The starting design was a nanobody (VHH) of 119 residues, modeled against a STAS domain-containing protein from Helicobacter. All structures and binding effects described here were computed, and none was tested by experiment.

Target sequence: MPNVFTMEGGIEDRRLSVVCTGQIRDYDEYKNFKSDLFELAETDEISHLKNKAFDVLEVKFIDSHPLPTCLIGFFLKLYERDKISVNLITNENKMLSFFIAMFLDEKLNVKLFL

Starting nanobody: EVQLVESGGGVVQPGGSLRLSCAASGFTLSSYYMYWYRQAAGIERELIASITDDGSTRYVDSVKGRFTISRDNSENTMYLQMNSLRAEDTGLYYCATIFIEDEPPTRVWGQGTLVTVSS

In silico complex, binder last:
Amino acid sequence: MPNVFTMEGGIEDRRLSVVCTGQIRDYDEYKNFKSDLFELAETDEISHLKNKAFDVLEVKFIDSHPLPTCLIGFFLKLYERDKISVNLITNENKMLSFFIAMFLDEKLNVKLFL
Amino acid sequence: EVQLVESGGGVVQPGGSLRLSCAASGFTLSSYYMYWYRQAAGIERELIASITDDGSTRYVDSVKGRFTISRDNSENTMYLQMNSLRAEDTGLYYCATIFIEDEPPTRVWGQGTLVTVSS
Repeated sequence: MPNVFTMEGGIEDRRLSVVCTGQIRDYDEYKNFKSDLFELAETDEISHLKNKAFDVLEVKFIDSHPLPTCLIGFFLKLYERDKISVNLITNENKMLSFFIAMFLDEKLNVKLFL
Repeated sequence: EVQLVESGGGVVQPGGSLRLSCAASGFTLSSYYMYWYRQAAGIERELIASITDDGSTRYVDSVKGRFTISRDNSENTMYLQMNSLRAEDTGLYYCATIFIEDEPPTRVWGQGTLVTVSS
């Protein structure tokens, strides 16, 4: 099997900060991404929907481009519906350029790191 | 049911103009970021123009200055005005959005409308 992404991080003061290394390639990996994310927030998706567990999400992506549309939509839903501040940080200029072209870089605070 | 329907494609000579329409149903078009893509034979769909919910627009370099994206909120319709058409603009044109109300979020496409620029 190709590389499976890994995720590390945690929640502190309602800020969920994670580092995701590798690609999220399909719908099953998207579901795993969400499950891992909510586990690190010490909650689950259903409990989060009833009573949101964090106000800020920061995801550092290492070698993760391209993201699947369902994951981009998930981040947009967190921002637009749950009013969560989303910060996406990437090591790949191609990911930043993609989000800029889609006008999504400002909503999701997409930045480059090295 | 969420749908996008493109229309207005046709055959035109180089230097000509066309206006494409993208009619939305099942959601309010102006609440979403909306996109135009095109697909020439044998290549992947490419993003060419974007419009935000507040009306800001962005274009790829190959169409900048020639194409204008706009919308009519009363008709729930987005448009692409294409001027100074070139043979390279030939292709199938799609409108799209990322629809976030469903789980999982999904990309919604129209069926496409064909633009042929031939001398």

Residues are numbered sequentially along each chain, without an antibody numbering scheme.

The nanobody sat against a largely helical surface. In CDR3, its I100 lay across target G73, L76, E80 and R81, while its P104 and P105 covered target Y27, Y30, C70 and G73. Two acidic residues in that loop, E101 and E103, paired with basic target side chains. At a second patch, binder Y33, S50, T52 and R58 gathered around target F103, and binder Y35 and L47 met the neighboring M102. This design served as the first baseline, the running best from which each mutant was made and against which it was judged.

The first mutant combined T52N in CDR2 with E103D in CDR3. Binder T52 had rested on target F103, while binder E103 had hydrogen-bonded to target Y30 and formed salt bridges with K34 and K77. Predicted affinity after these substitutions was reduced. N52 still met target F103, but D103 kept only the bridge to K34 and remained near the target's acidic E45. Aspartate may have been too short to reach all the partners, although its effect was not separated from that of T52N.

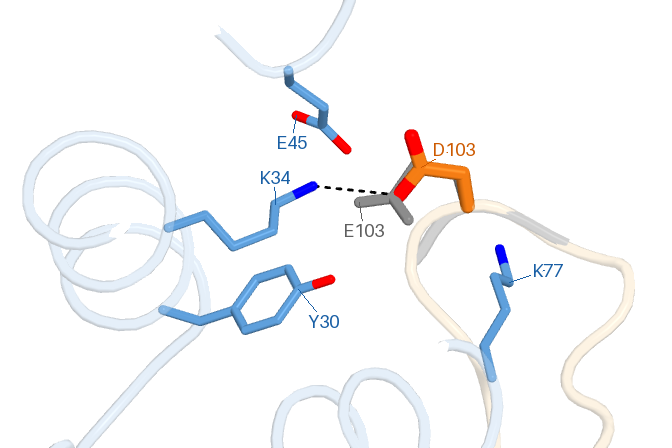
E103D is shown with the old side chain in gray, the new one in orange, and target Y30, K34, E45 and K77 in blue. Each close-up shows one of several predicted models, with close polar atoms joined by dashes; the text goes by what most predictions agree on, which may be fewer bonds.

Consider P104V, which replaced the CDR3 proline lying against target Y27 and Y30. It badly hurt predicted binding, and the nanobody could not be placed reliably on the target. Proline restricts the backbone, so its ring plausibly helped shape the loop as well as fitting against the tyrosines.

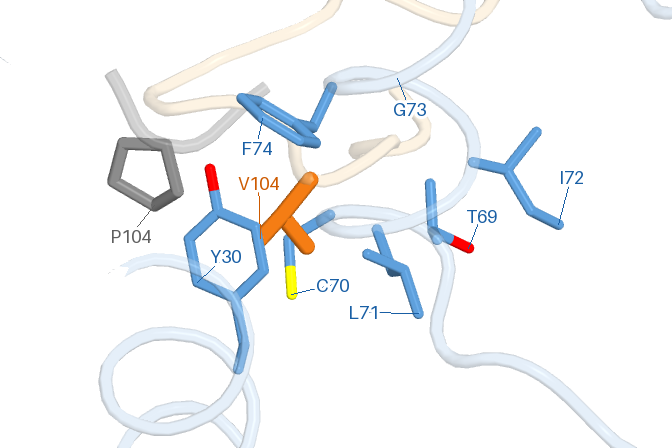
P104V is laid onto the baseline pose, near target Y30, T69, C70, G73 and F74.

T52Y and E101G together altered the CDR2 contact with target F103 and the CDR3 salt bridge to target R81. The computed verdict was essentially unchanged binding, and the baseline stayed. The nanobody took a different pose, in which Y52 hydrogen-bonded to target H65 and leaned on K94, while G101 had no consistent partner. A tie in another pose said little about either residue's value in the original one.

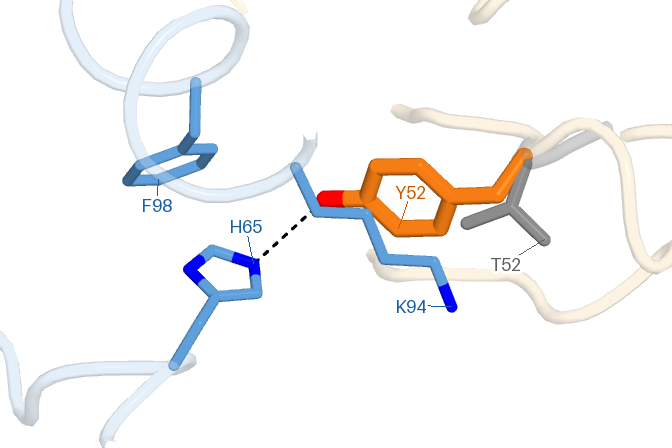
T52Y is shown near target H65, K94 and F98, with the old binder laid onto the new pose.

S50R replaced a small CDR2 residue that touched target F103 and hydrogen-bonded to the backbone of target A101. Modeled affinity fell sharply, and no dependable pose emerged. A long, charged arginine probably could not fit the space that serine had occupied.

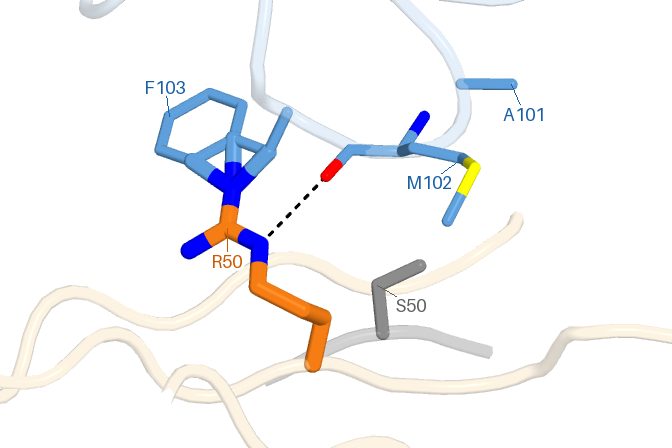
S50R is shown beside target A101, M102 and F103.

Next came T57P with P105T. In CDR2, T57 had only grazed target F103, whereas P105 in CDR3 had sat against target C70 and G73. The pair hurt predicted binding. P57 remained peripheral, and T105 kept only C70. Binder I100 and D102 also lost their backbone hydrogen bonds to target K77, and I100 lost contact with target E80. This suggested that P105 helped hold CDR3 in place, though the new proline in CDR2 could have contributed to the loss.

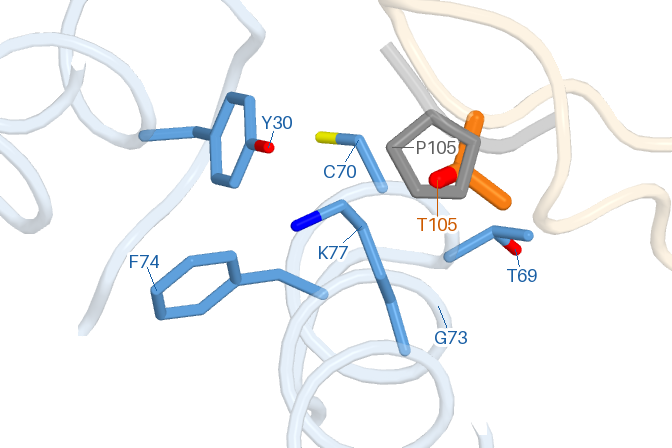
P105T is shown with target Y30, T69, C70, G73, F74 and K77.

E101D shortened the CDR3 side chain that formed a salt bridge with target R81. The verdict was improved predicted binding, and this mutant became the baseline. D101 kept the bridge, and binder R58 gained packing against target I100. With one fewer methylene group, aspartate may have held the same charge at a better distance, with less flexibility to give up on binding.

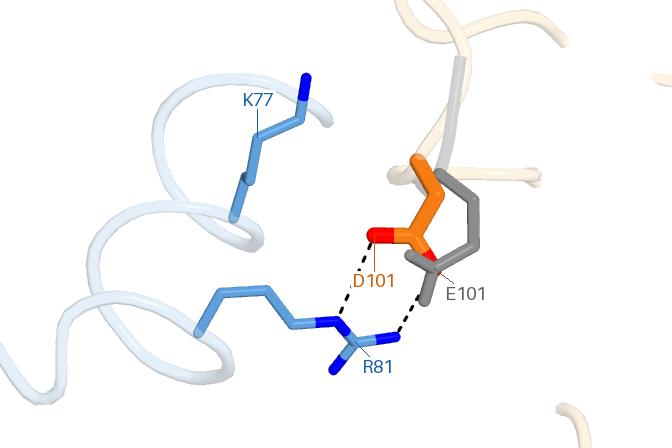
E101D is shown beside target K77 and R81.

S50E and E103F were then tried together. Binder S50 had contacted target A101 and F103, and binder E103 had engaged target Y30, K34 and K77. Expected affinity was greatly reduced. The pose changed, leaving E50 against target F98 and the new phenylalanine without a stable contact. Adding charge at one patch while removing it from the other probably undermined the original arrangement, but neither substitution could be blamed alone.

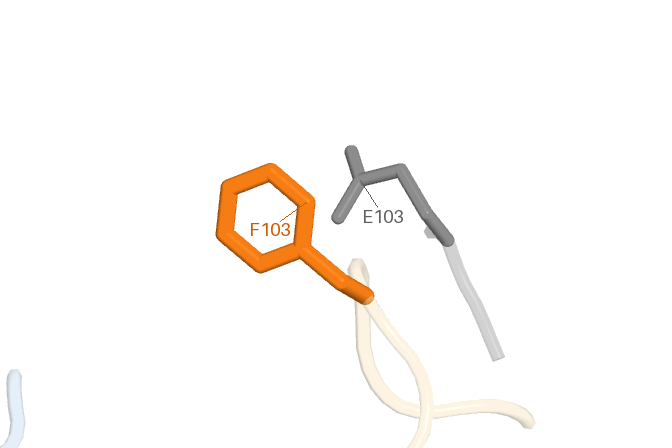
E103F is shown with the old binder laid onto the new pose and no target residue close enough to draw.

Take T52D with R107E. Binder T52 had lain against target F103, and R107 in CDR3 had both touched and hydrogen-bonded to target T69. The pair helped predicted binding and joined E101D in the baseline. D52 formed a salt bridge with target K107, while binder E107 preserved the contacts with T69. Elsewhere, the backbone of binder S31 gained a hydrogen bond to target R81, and binder L47 traded target A101 for F103. There were apparent costs too, including the loss of binder S50's hydrogen bond and the approach of binder D53 to the like-charged target E80. The new salt bridge was a plausible source of the gain, although neither substitution was tested separately.

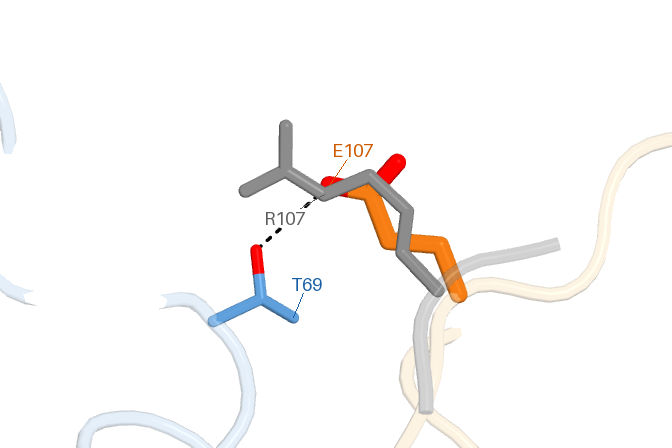
R107E is shown next to target T69.

I100T put a smaller, polar residue in place of the CDR3 isoleucine that spanned target G73, L76, K77, E80 and R81. Computed affinity dropped steeply. T100 reached only G73. Even charged residues such as lysine and glutamate have hydrocarbon stems, and isoleucine probably covered these and L76 in a way threonine could not.

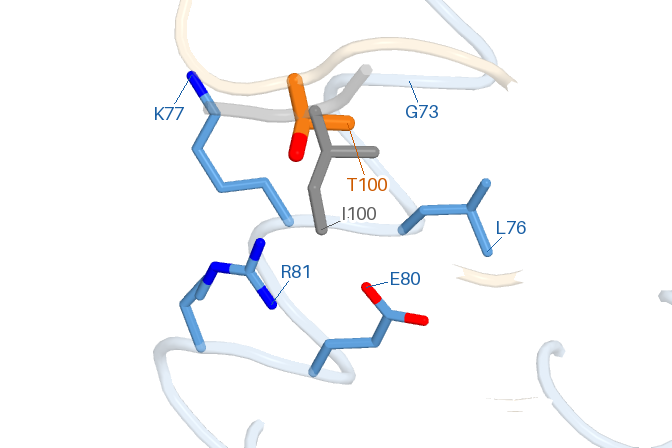
I100T is shown against target G73, L76, K77, E80 and R81.

Now consider D101Q, which exchanged the CDR3 partner of target R81 for a longer, neutral amide. It severely hurt modeled binding. Q101 merely brushed target K77 and E80, and the links from binder S31 to target R81 and from binder D52 to target K107 disappeared. Some earlier contacts returned, including the bridge from binder E103 to target K77, but did not compensate. The aspartate seemed to support interactions well beyond its own.

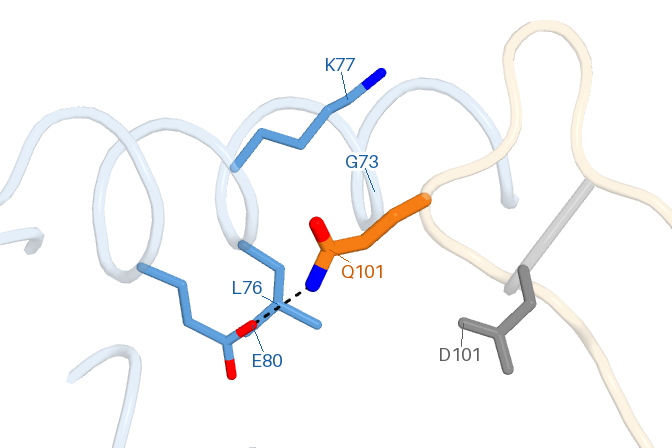
D101Q is shown near target G73, L76, K77 and E80, with the old binder laid onto the new pose.

P104M placed a flexible side chain where the CDR3 proline rested on target Y27. The predicted verdict was much weaker binding. M104 only skimmed target Y27 and K77, and the pose shifted, breaking binder S31's hydrogen bond and D52's salt bridge. As with valine, hydrophobic character was no replacement for proline, which again pointed to a role for its shape and rigidity.

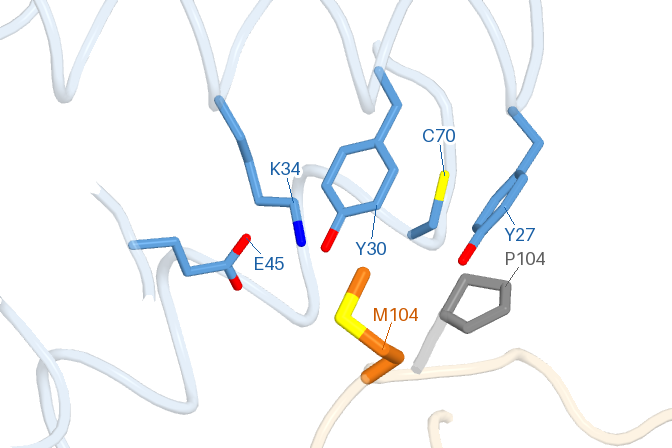
P104M is shown with target Y27, Y30, K34, E45 and C70.

I98L moved the branch point of a CDR3 side chain that lightly touched target I72, G73 and M102. Predicted affinity was about the same, so the baseline kept isoleucine. L98 settled more closely against I72 and G73, showing that added contact need not bring a computed gain.

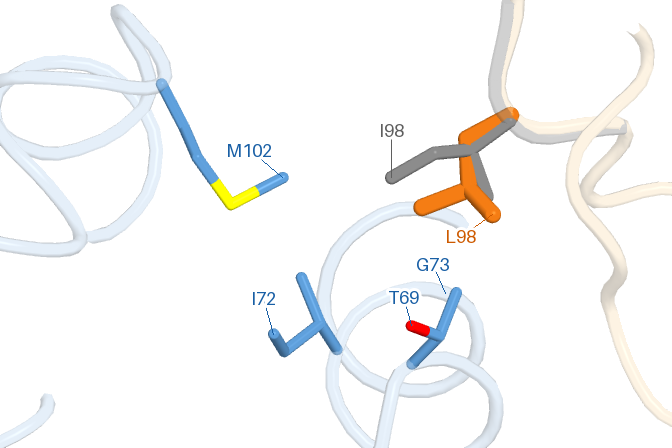
I98L is shown among target T69, I72, G73 and M102.

Another mutant paired Y35W with I100T. In CDR1, Y35 had hydrogen-bonded to the backbone of target M102, while binder I100 had covered the target helix from G73 to R81. The combination greatly hurt predicted binding. W35 kept the hydrogen bond and added contact with target L104, but T100 no longer reached target E80 or R81, and binder S31 lost its bond to R81. Since I100T alone had been very damaging, it probably accounted for this result, and tryptophan did not rescue it.

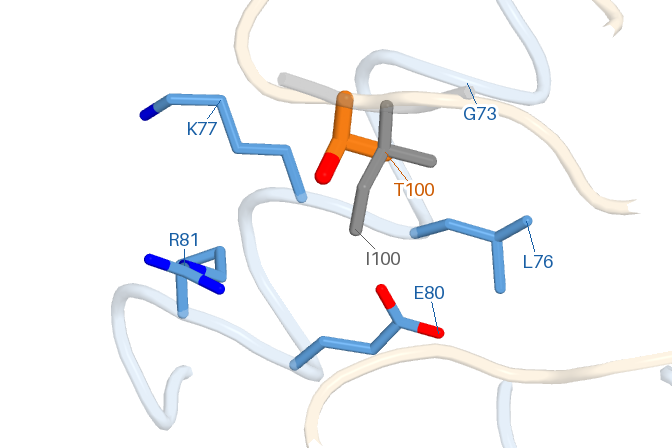
I100T, here paired with Y35W, is shown with target G73, L76, K77, E80 and R81.

Y33F and R58F removed polar groups from CDR1 and CDR2. Y33 had nestled among target L76, E80, L104 and K107, hydrogen-bonding to E80, while R58 had lain on target F103 and bridged to D105. The verdict from modeling was reduced binding. The phenylalanines kept most of the packing but lost both polar interactions and the L76 contact. A new bridge from binder D54 to target K107 did not make up the difference, suggesting that at least one of the removed groups mattered.

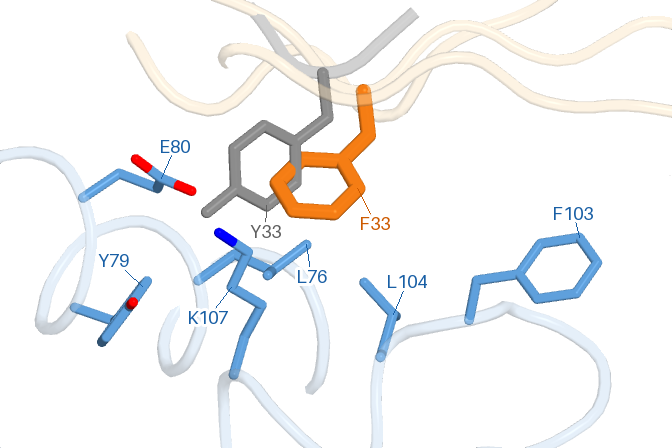
Y33F is shown with target L76, Y79, E80, F103, L104 and K107.

Y32D was combined with E103W. Y32 in CDR1 had made only glancing contact with target R81, whereas binder E103 had engaged target Y30 and K34, close to E45. Expected affinity was far lower, and no reliable pose was found. Every mutant that replaced this glutamate had fared worse, making its loss a reasonable suspect, but each had carried a second substitution.

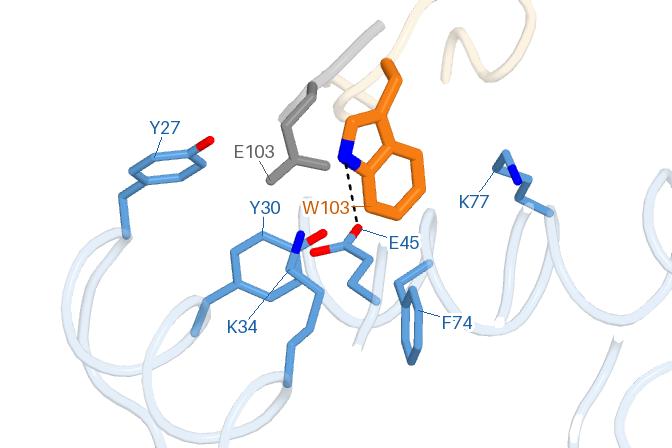
E103W is shown near target Y27, Y30, K34, E45, F74 and K77.

Turn to D101E, which restored the original glutamate at the CDR3 position bridging to target R81. It strongly hurt predicted binding. The bridge survived, while binder I100 lost contact with target E80 and gained a backbone hydrogen bond to K77. The direction agreed with the earlier preference for aspartate and suggested that length mattered alongside charge, but these modest changes did not explain the size of the drop.

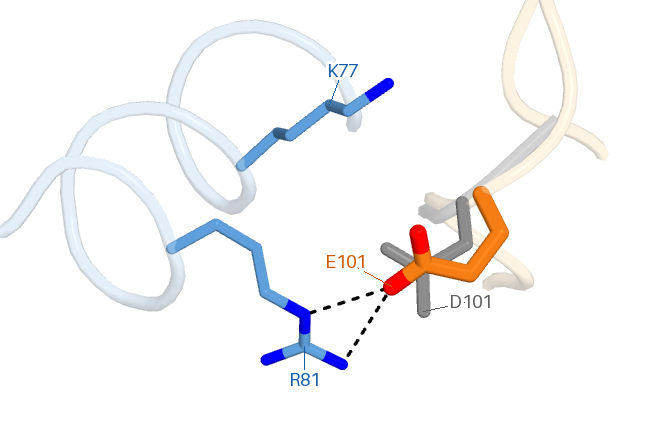
D101E is shown beside target K77 and R81.

F99L trimmed a CDR3 residue that had no persistent contact with the target. The computed verdict was improved binding, and the substitution was kept. L99 had no steady target partner either, but binder D53 gained a salt bridge to target R81. Leucine may have let the neighboring loops settle differently, an indirect effect that the contacts could not establish.

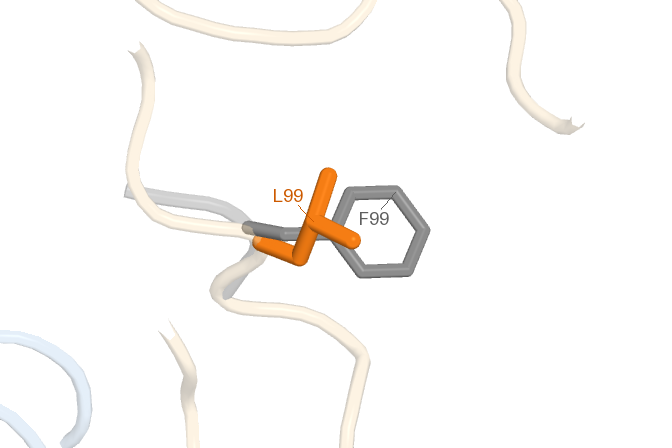
F99L is shown with no target residue close enough to draw.

That mutant was the best design overall. It carried T52D, F99L, E101D and R107E, and was predicted to bind far better than the starting nanobody, with a confidently modeled interface.

Final nanobody: EVQLVESGGGVVQPGGSLRLSCAASGFTLSSYYMYWYRQAAGIERELIASIDDDGSTRYVDSVKGRFTISRDNSENTMYLQMNSLRAEDTGLYYCATILIDDEPPTEVWGQGTLVTVSS

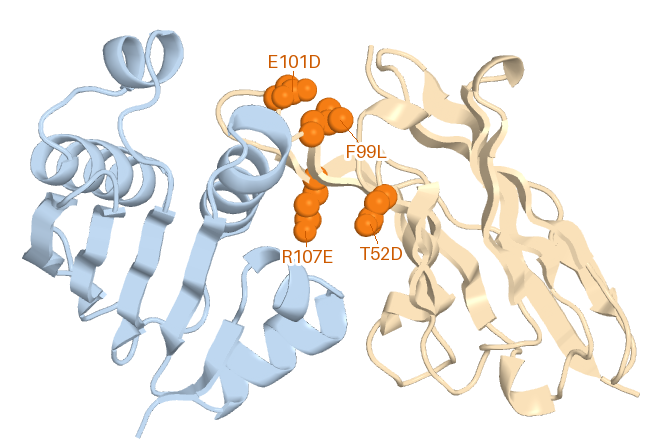
The final complex is shown with the target in pale blue, the binder in pale orange, and the side chains that differ from the start as orange spheres.

For this target, the predictions favored a well-shaped hydrophobic CDR3 surface bordered by accurately placed charges. Binder position 100 did best with isoleucine, spread along the target helix from G73 to R81, and positions 104 and 105 with prolines against target Y27, C70 and G73. Position 101 favored the short acid aspartate opposite target R81, and position 99 favored leucine over phenylalanine despite making no steady contact. Evidence from paired substitutions, which was less direct and also underlay the case for P105, supported binder E103 facing target Y30 and K34, and binder D52 and E107 facing target K107 and T69, respectively.

At the second patch, the predictions favored a small residue at binder position 50 beside target F103, flanked by side chains that combined packing with polar bonds, as binder Y33 did with target E80 and binder R58 with target D105. They argued against long, charged residues at binder position 50, a small polar residue at 100, a longer side chain at 101, aromatics at 103, and replacement of either CDR3 proline.